A phenylalanine on a helix, with arginines close by, marks this binding site on a polysaccharide deacetylase family protein from Actinomycetes. The binder is a 72-residue helical miniprotein. All structures and outcomes here come from modelling and remain untested by experiment.

Target: MITFAVHGIGKPERALDPGEDERWITVEQFDALLDVVSGTGAQLTFDDGNSSDVEIALPRLVERGLYAEFFPLAGRVGERGYVDRAGLRQLVDAGMHVGSHGWDRLDWRRLDGSFAVRRELDDAPRLLEQLSGTPVRRFSLPEGRFDRRVLTHLREAGATRVYANVGGVRGAALVRPRTEIRSDLNPRWAEAVSRRPRRFPARWASRPGR

Starting binder: SLVEEGLAQFEKTNFDDTDDGILFFIALFRLYDKADPDSQEKLKEIMKLAAAKLKEAGDEELAEHFDFYANA

Computed backbone of the complex, before any changes:
Amino acid sequence: MITFAVHGIGKPERALDPGEDERWITVEQFDALLDVVSGTGAQLTFDDGNSSDVEIALPRLVERGLYAEFFPLAGRVGERGYVDRAGLRQLVDAGMHVGSHGWDRLDWRRLDGSFAVRRELDDAPRLLEQLSGTPVRRFSLPEGRFDRRVLTHLREAGATRVYANVGGVRGAALVRPRTEIRSDLNPRWAEAVSRRPRRFPARWASRPGR
Amino acid sequence: SLVEEGLAQFEKTNFDDTDDGILFFIALFRLYDKADPDSQEKLKEIMKLAAAKLKEAGDEELAEHFDFYANA
Repeated sequence: MITFAVHGIGKPERALDPGEDERWITVEQFDALLDVVSGTGAQLTFDDGNSSDVEIALPRLVERGLYAEFFPLAGRVGERGYVDRAGLRQLVDAGMHVGSHGWDRLDWRRLDGSFAVRRELDDAPRLLEQLSGTPVRRFSLPEGRFDRRVLTHLREAGATRVYANVGGVRGAALVRPRTEIRSDLNPRWAEAVSRRPRRFPARWASRPGR
Repeated sequence: SLVEEGLAQFEKTNFDDTDDGILFFIALFRLYDKADPDSQEKLKEIMKLAAAKLKEAGDEELAEHFDFYANA
């Protein structure tokens, strides 16, 4: 079963970081993706905690009876264009999962010093747990990347699932693969990947300009 | 200034409410991450004030979070 990684939907309410626009899709693309998910049973995850998670994605998921997992950035909670505390509670109250995407878009392989490690890996999930009212033991990796030190830290902290953007459906005990949704999303491609994931390895799926 | 914004946020925070303290923690770090080194040191002093308020309210866990970063 394929797992998709979605970021932002529709028109952003904030300035996007360099390159972030490549991970934003239109509402029309998102509706088409949901039709694929309904037809194939593919899983959905959302990164960053954009306000579109609550304003656009959540009502559409509820209407279709679909489940998803949301991985906000703790350091962005309440900032304009991101989910706030009430939004986190709405996701949980609607039966969705809230996990951690860390504090603020840092590559966890490059964290330098106890300050950054603690804030990204330890405080972020704990604060999200308090604000959402539900345990936070699932993580999605910034940049979809990890090394052994990151995984060891997360295991010792009690992580039960870690999503990486490596494509396919081949997982390890802790690490689960995801297929990243990009701005050039074609619903026919999404359906093909969902039905025959072994034919679409991550290295050439979701590439822009293909 | 970012320090003046941090003090204003501190004055509005209800430290008897853990969630309000967490939202202040997050907001203060948005200021910290934008600040120059001199302003960062002043923002750390605000973290110490927040830790003291939280200890007075009995919130030892969140107080420790502020103390950790104030002394980092």

Below, residues numbered up to 72 are the binder's, and higher numbers are the target's. The binder's second helix runs past Leu131, Leu127 and Trp103, its fourth faces Arg118 and Asp123, and both reach that phenylalanine, Phe115. Each variant makes one swap in the working design, the best so far.

Arg30Glu reverses the charge of a binder residue that hydrogen-bonds to the target backbone at Gly75 and Val77 and lies against Glu79. Computed binding goes down sharply. The model finds no reliable placement for this variant. Glutamate cannot donate those hydrogen bonds, and Glu79 probably repels it.

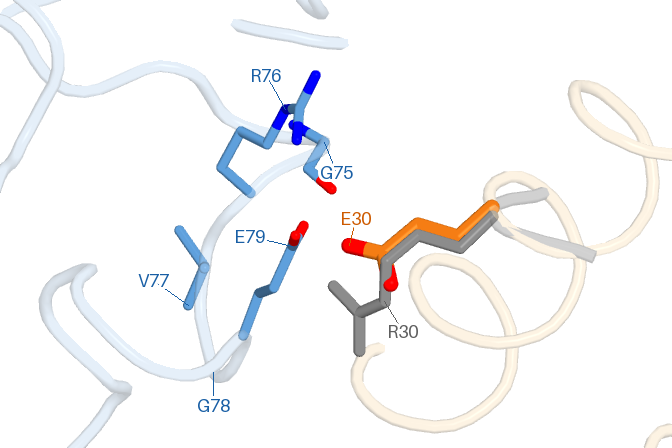
Arg30Glu, overlaid on the earlier design's pose near Gly75, Val77 and Glu79, with the old side chain gray, the new one orange and target residues blue. Throughout, dashed lines are the polar contacts of just the one model drawn; only those that persist from model to model count as bonds in the text.

Phe68Ile replaces a ring that rests on the target's Ser114 and Arg118. The variant is predicted to bind far worse. Isoleucine touches Phe115 and Arg118 but not Ser114, while Phe29 and Tyr32 lose Phe115 and Glu64 loses its salt bridge. The ring may help seat both helices.

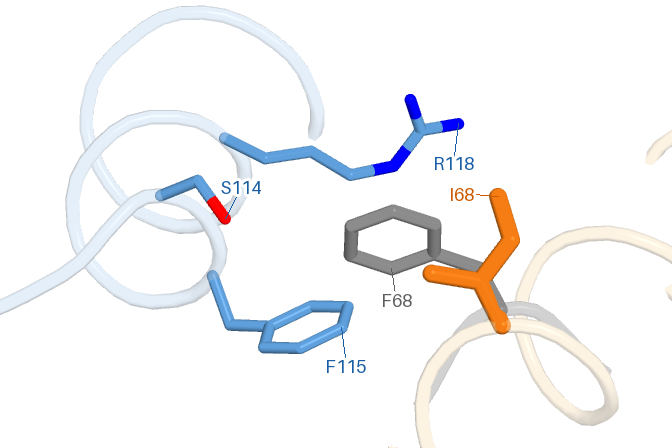
Phe68Ile beside target Ser114, Phe115 and Arg118.

Tyr69Glu alters a residue that contacts Phe115, Arg118, Arg119 and Asp123, and hydrogen-bonds to Asp123 and the Arg119 backbone. It underperforms badly in silico. Glutamate pairs with Arg119, which Asp33 gives up, but it sits near the like charge of Asp123 and apparently cannot replace the ring's broad packing.

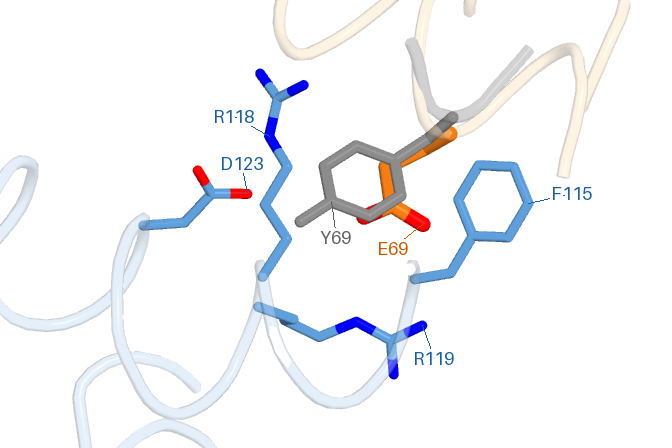
Tyr69Glu among target Phe115, Arg118, Arg119 and Asp123.

Ile22Met changes a branched side chain nestled against Leu127, Gln130 and Leu131. The predicted effect is strongly negative. Methionine keeps the first two contacts but misses Leu131, suggesting that this greasy patch needs isoleucine's shape as well as its hydrophobicity.

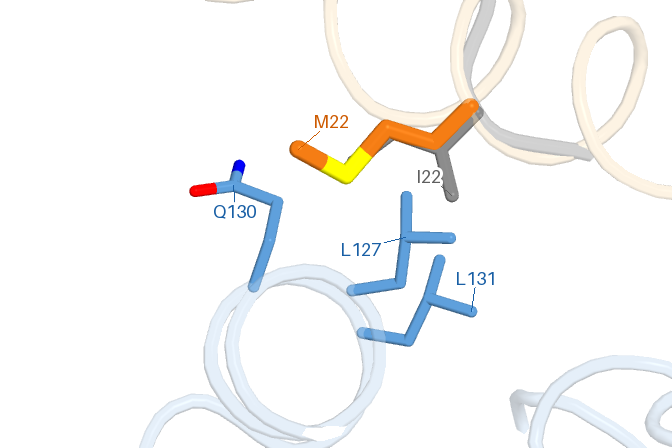
Ile22Met with target Leu127, Gln130 and Leu131.

Tyr69Phe removes only the hydroxyl through which the binder bonds to Asp123 and the Arg119 backbone. This variant scores below the working design. The ring keeps all its packing partners, so the missing hydrogen bonds are the likely cost. The milder loss than with glutamate suggests that the ring contributes too.

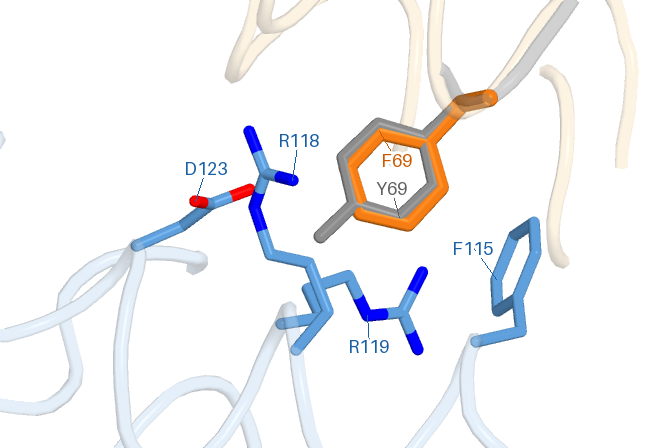
Tyr69Phe facing target Phe115, Arg118, Arg119 and Asp123.

Phe29Met puts a flexible chain in place of a ring lying against Trp103, Phe115 and Arg119. Computed binding goes up, and Met29 joins the working design. Methionine reaches the same partners, while Thr18 and Asp19 let go of Gln130. The contacts do not explain the gain, though a pliable chain may fit more easily between the target's rings.

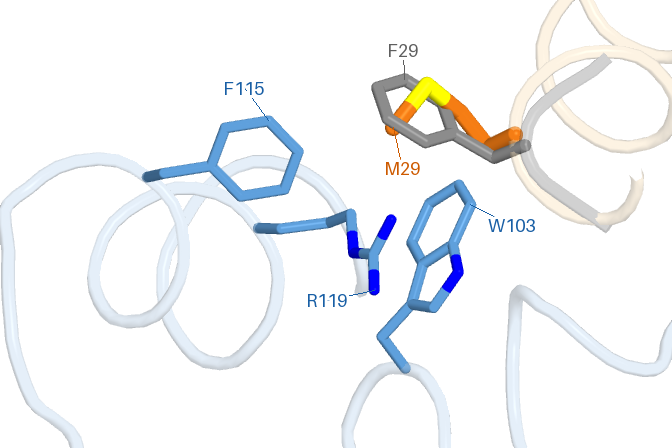
Phe29Met with target Trp103, Phe115 and Arg119.

Glu61Arg turns the binder's salt-bridge partner for Arg126 positive. The prediction is essentially unchanged, and Glu61 stays. Arginine finds no lasting contact, while Thr18 and Asp19 regain Gln130. The bridge seems dispensable, or its loss is offset.

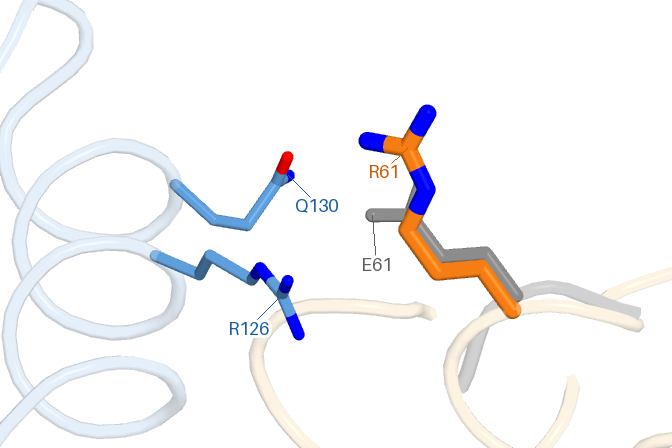
Glu61Arg near target Arg126 and Gln130.

Phe68Met exchanges the ring on Ser114 and Arg118 for an unbranched hydrophobic chain. It scores far below the working design. Like isoleucine, methionine trades Ser114 for Phe115. Met29 and Tyr32 lose Phe115, and Met29 also loses Arg119, again hinting that position 68 supports the neighbouring helix's packing.

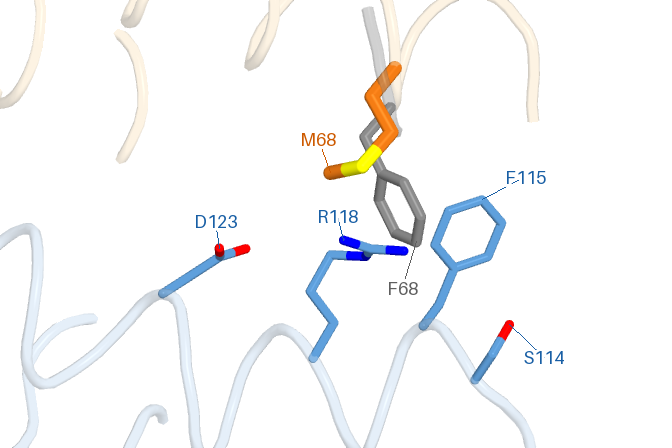
Phe68Met alongside target Ser114, Phe115, Arg118 and Asp123.

His65Lys replaces a histidine that, in the working design, hydrogen-bonds to Arg118 and Asp123 and leans on the latter. The variant outperforms in silico, so Lys65 is carried forward with Met29. Lysine gives up those bonds and lies along Asp123 and Leu127. Its reach may help, or histidine may simply fit poorly here.

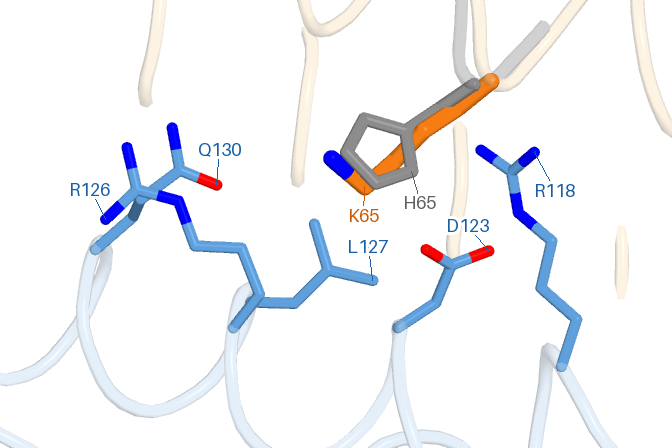
His65Lys with target Arg118, Asp123, Arg126, Leu127 and Gln130.

Phe25Leu shrinks a side chain that spans Trp103 and Leu127. Computed binding holds about level, and Phe25 is kept. Leucine only grazes Leu127, while Lys65 forms a salt bridge with Asp123 and nears the like charge of Arg118. The ring's packing appears less important than its central location suggests.

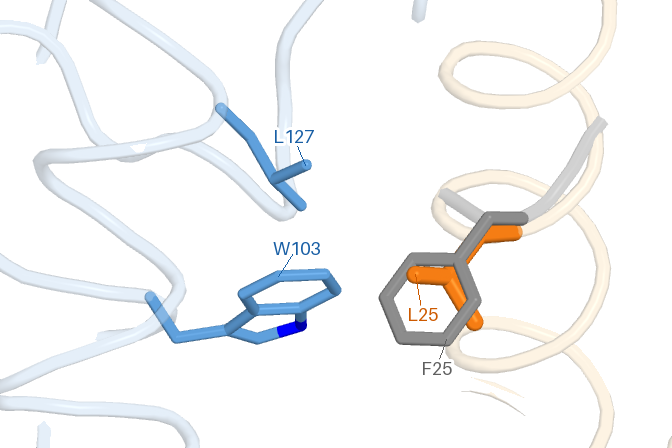
Phe25Leu near target Trp103 and Leu127.

Glu64Trp substitutes a bulky ring for the acid that pairs with the target's Arg118. The predicted effect is negative. Tryptophan makes no persistent contact, so the binder probably pays for the lost salt bridge, even though Lys65 gains one with Asp123.

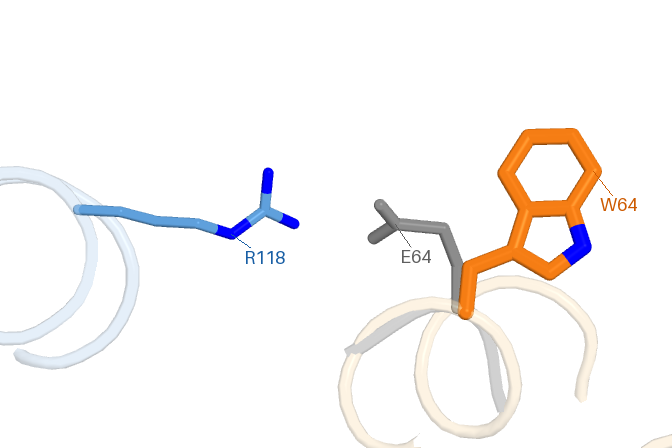
Glu64Trp beside target Arg118.

Glu64Lys gives the same partner of Arg118 a positive charge. This variant is predicted to bind worse. Lysine does not settle on the target, and Glu61 loses Arg126, although Arg30 and Lys65 gain salt bridges. Both swaps at position 64 point to the value of an acid facing Arg118.

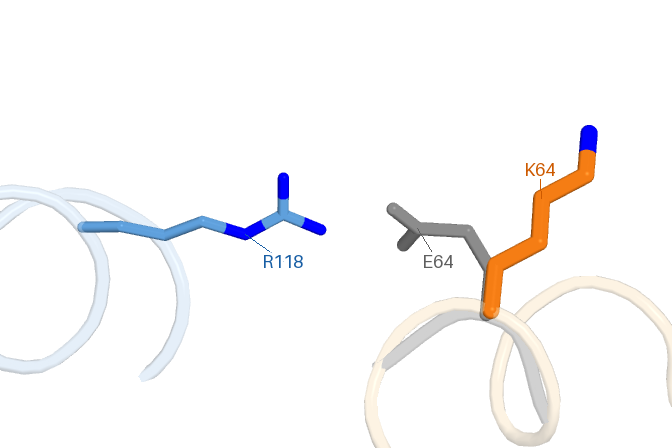
Glu64Lys beside target Arg118.

Phe68Asp places a small acid where the ring meets Ser114 and Arg118. Computed binding goes down. Aspartate forms a salt bridge with Arg118, but the Ser114 contact disappears, and Met29 and Tyr32 again leave Phe115. The charge pair may explain why the drop is smaller than with isoleucine or methionine.

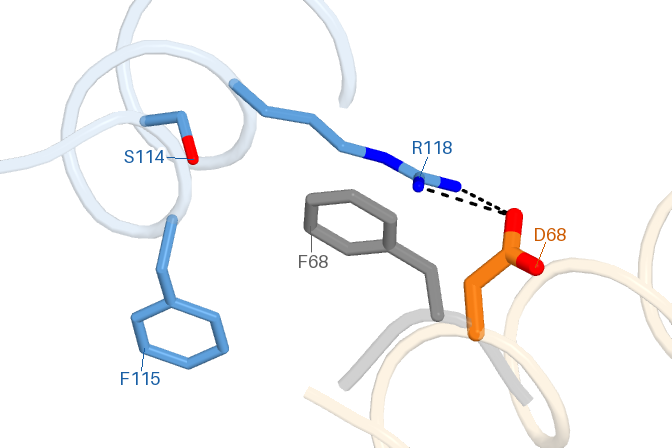
Phe68Asp with target Ser114, Phe115 and Arg118.

Lys65Thr shortens the side chain lying on Asp123 and Leu127. It scores about even with the working design, which retains Lys65. Threonine hydrogen-bonds to Arg126 instead, and contacts form elsewhere with Gln130 and Glu79. Lysine's length and charge thus seem optional, and the earlier gain may owe something to removing histidine.

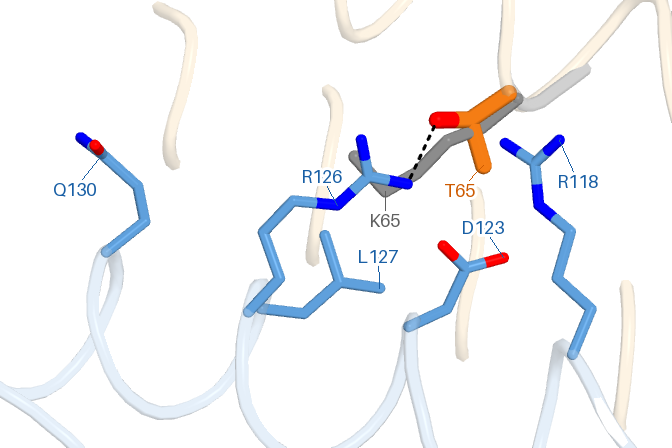
Lys65Thr with target Arg118, Asp123, Arg126, Leu127 and Gln130.

Phe68Trp enlarges the ring that covers Ser114 and Arg118. The predicted effect is neutral, and Phe68 remains. Tryptophan keeps both contacts and adds Phe115, which Met29 loses but Tyr32 retains. Only the aromatic residues tried here preserve both the Ser114 contact and Tyr32's packing, plausibly because a broad, flat side chain holds the helices in place.

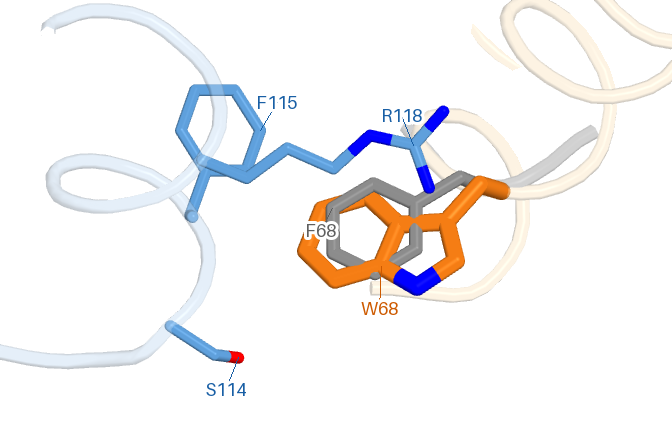
Phe68Trp against target Ser114, Phe115 and Arg118.

The best design overall carries Phe29Met and His65Lys. It is predicted to bind far better than the starting binder, and its interface is modelled with confidence.

Final binder: SLVEEGLAQFEKTNFDDTDDGILFFIALMRLYDKADPDSQEKLKEIMKLAAAKLKEAGDEELAEKFDFYANA

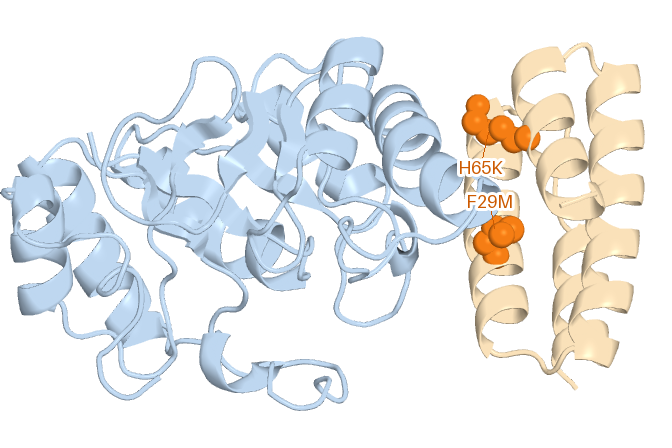
The final complex, with the target pale blue, the binder pale orange and the changed side chains, Met29 and Lys65, as orange spheres.

For this target, the predictions favor a binder that packs closely around Phe115 and Arg118. Position 69 does best with tyrosine, whose ring covers the helix while its hydroxyl bonds to Asp123 and the Arg119 backbone. Position 68 needs an aromatic ring, either phenylalanine or tryptophan, and position 64 an acid opposite Arg118. On the binder's second helix, the model prefers branched isoleucine at 22 against the target's leucines, flexible methionine at 29 between Trp103 and Phe115, and arginine at 30 to bond with the backbone at Gly75 and Val77.

There is more freedom at 65, where lysine beats histidine and threonine does about as well, and at 25 and 61, which tolerate leucine and arginine respectively. The predictions argue against an acid at 30 or 69, a non-aromatic residue at 68, methionine at 22, and giving up the negative charge at 64. At 68 and 69, a new salt bridge to a target arginine does not make up for the ring it replaces.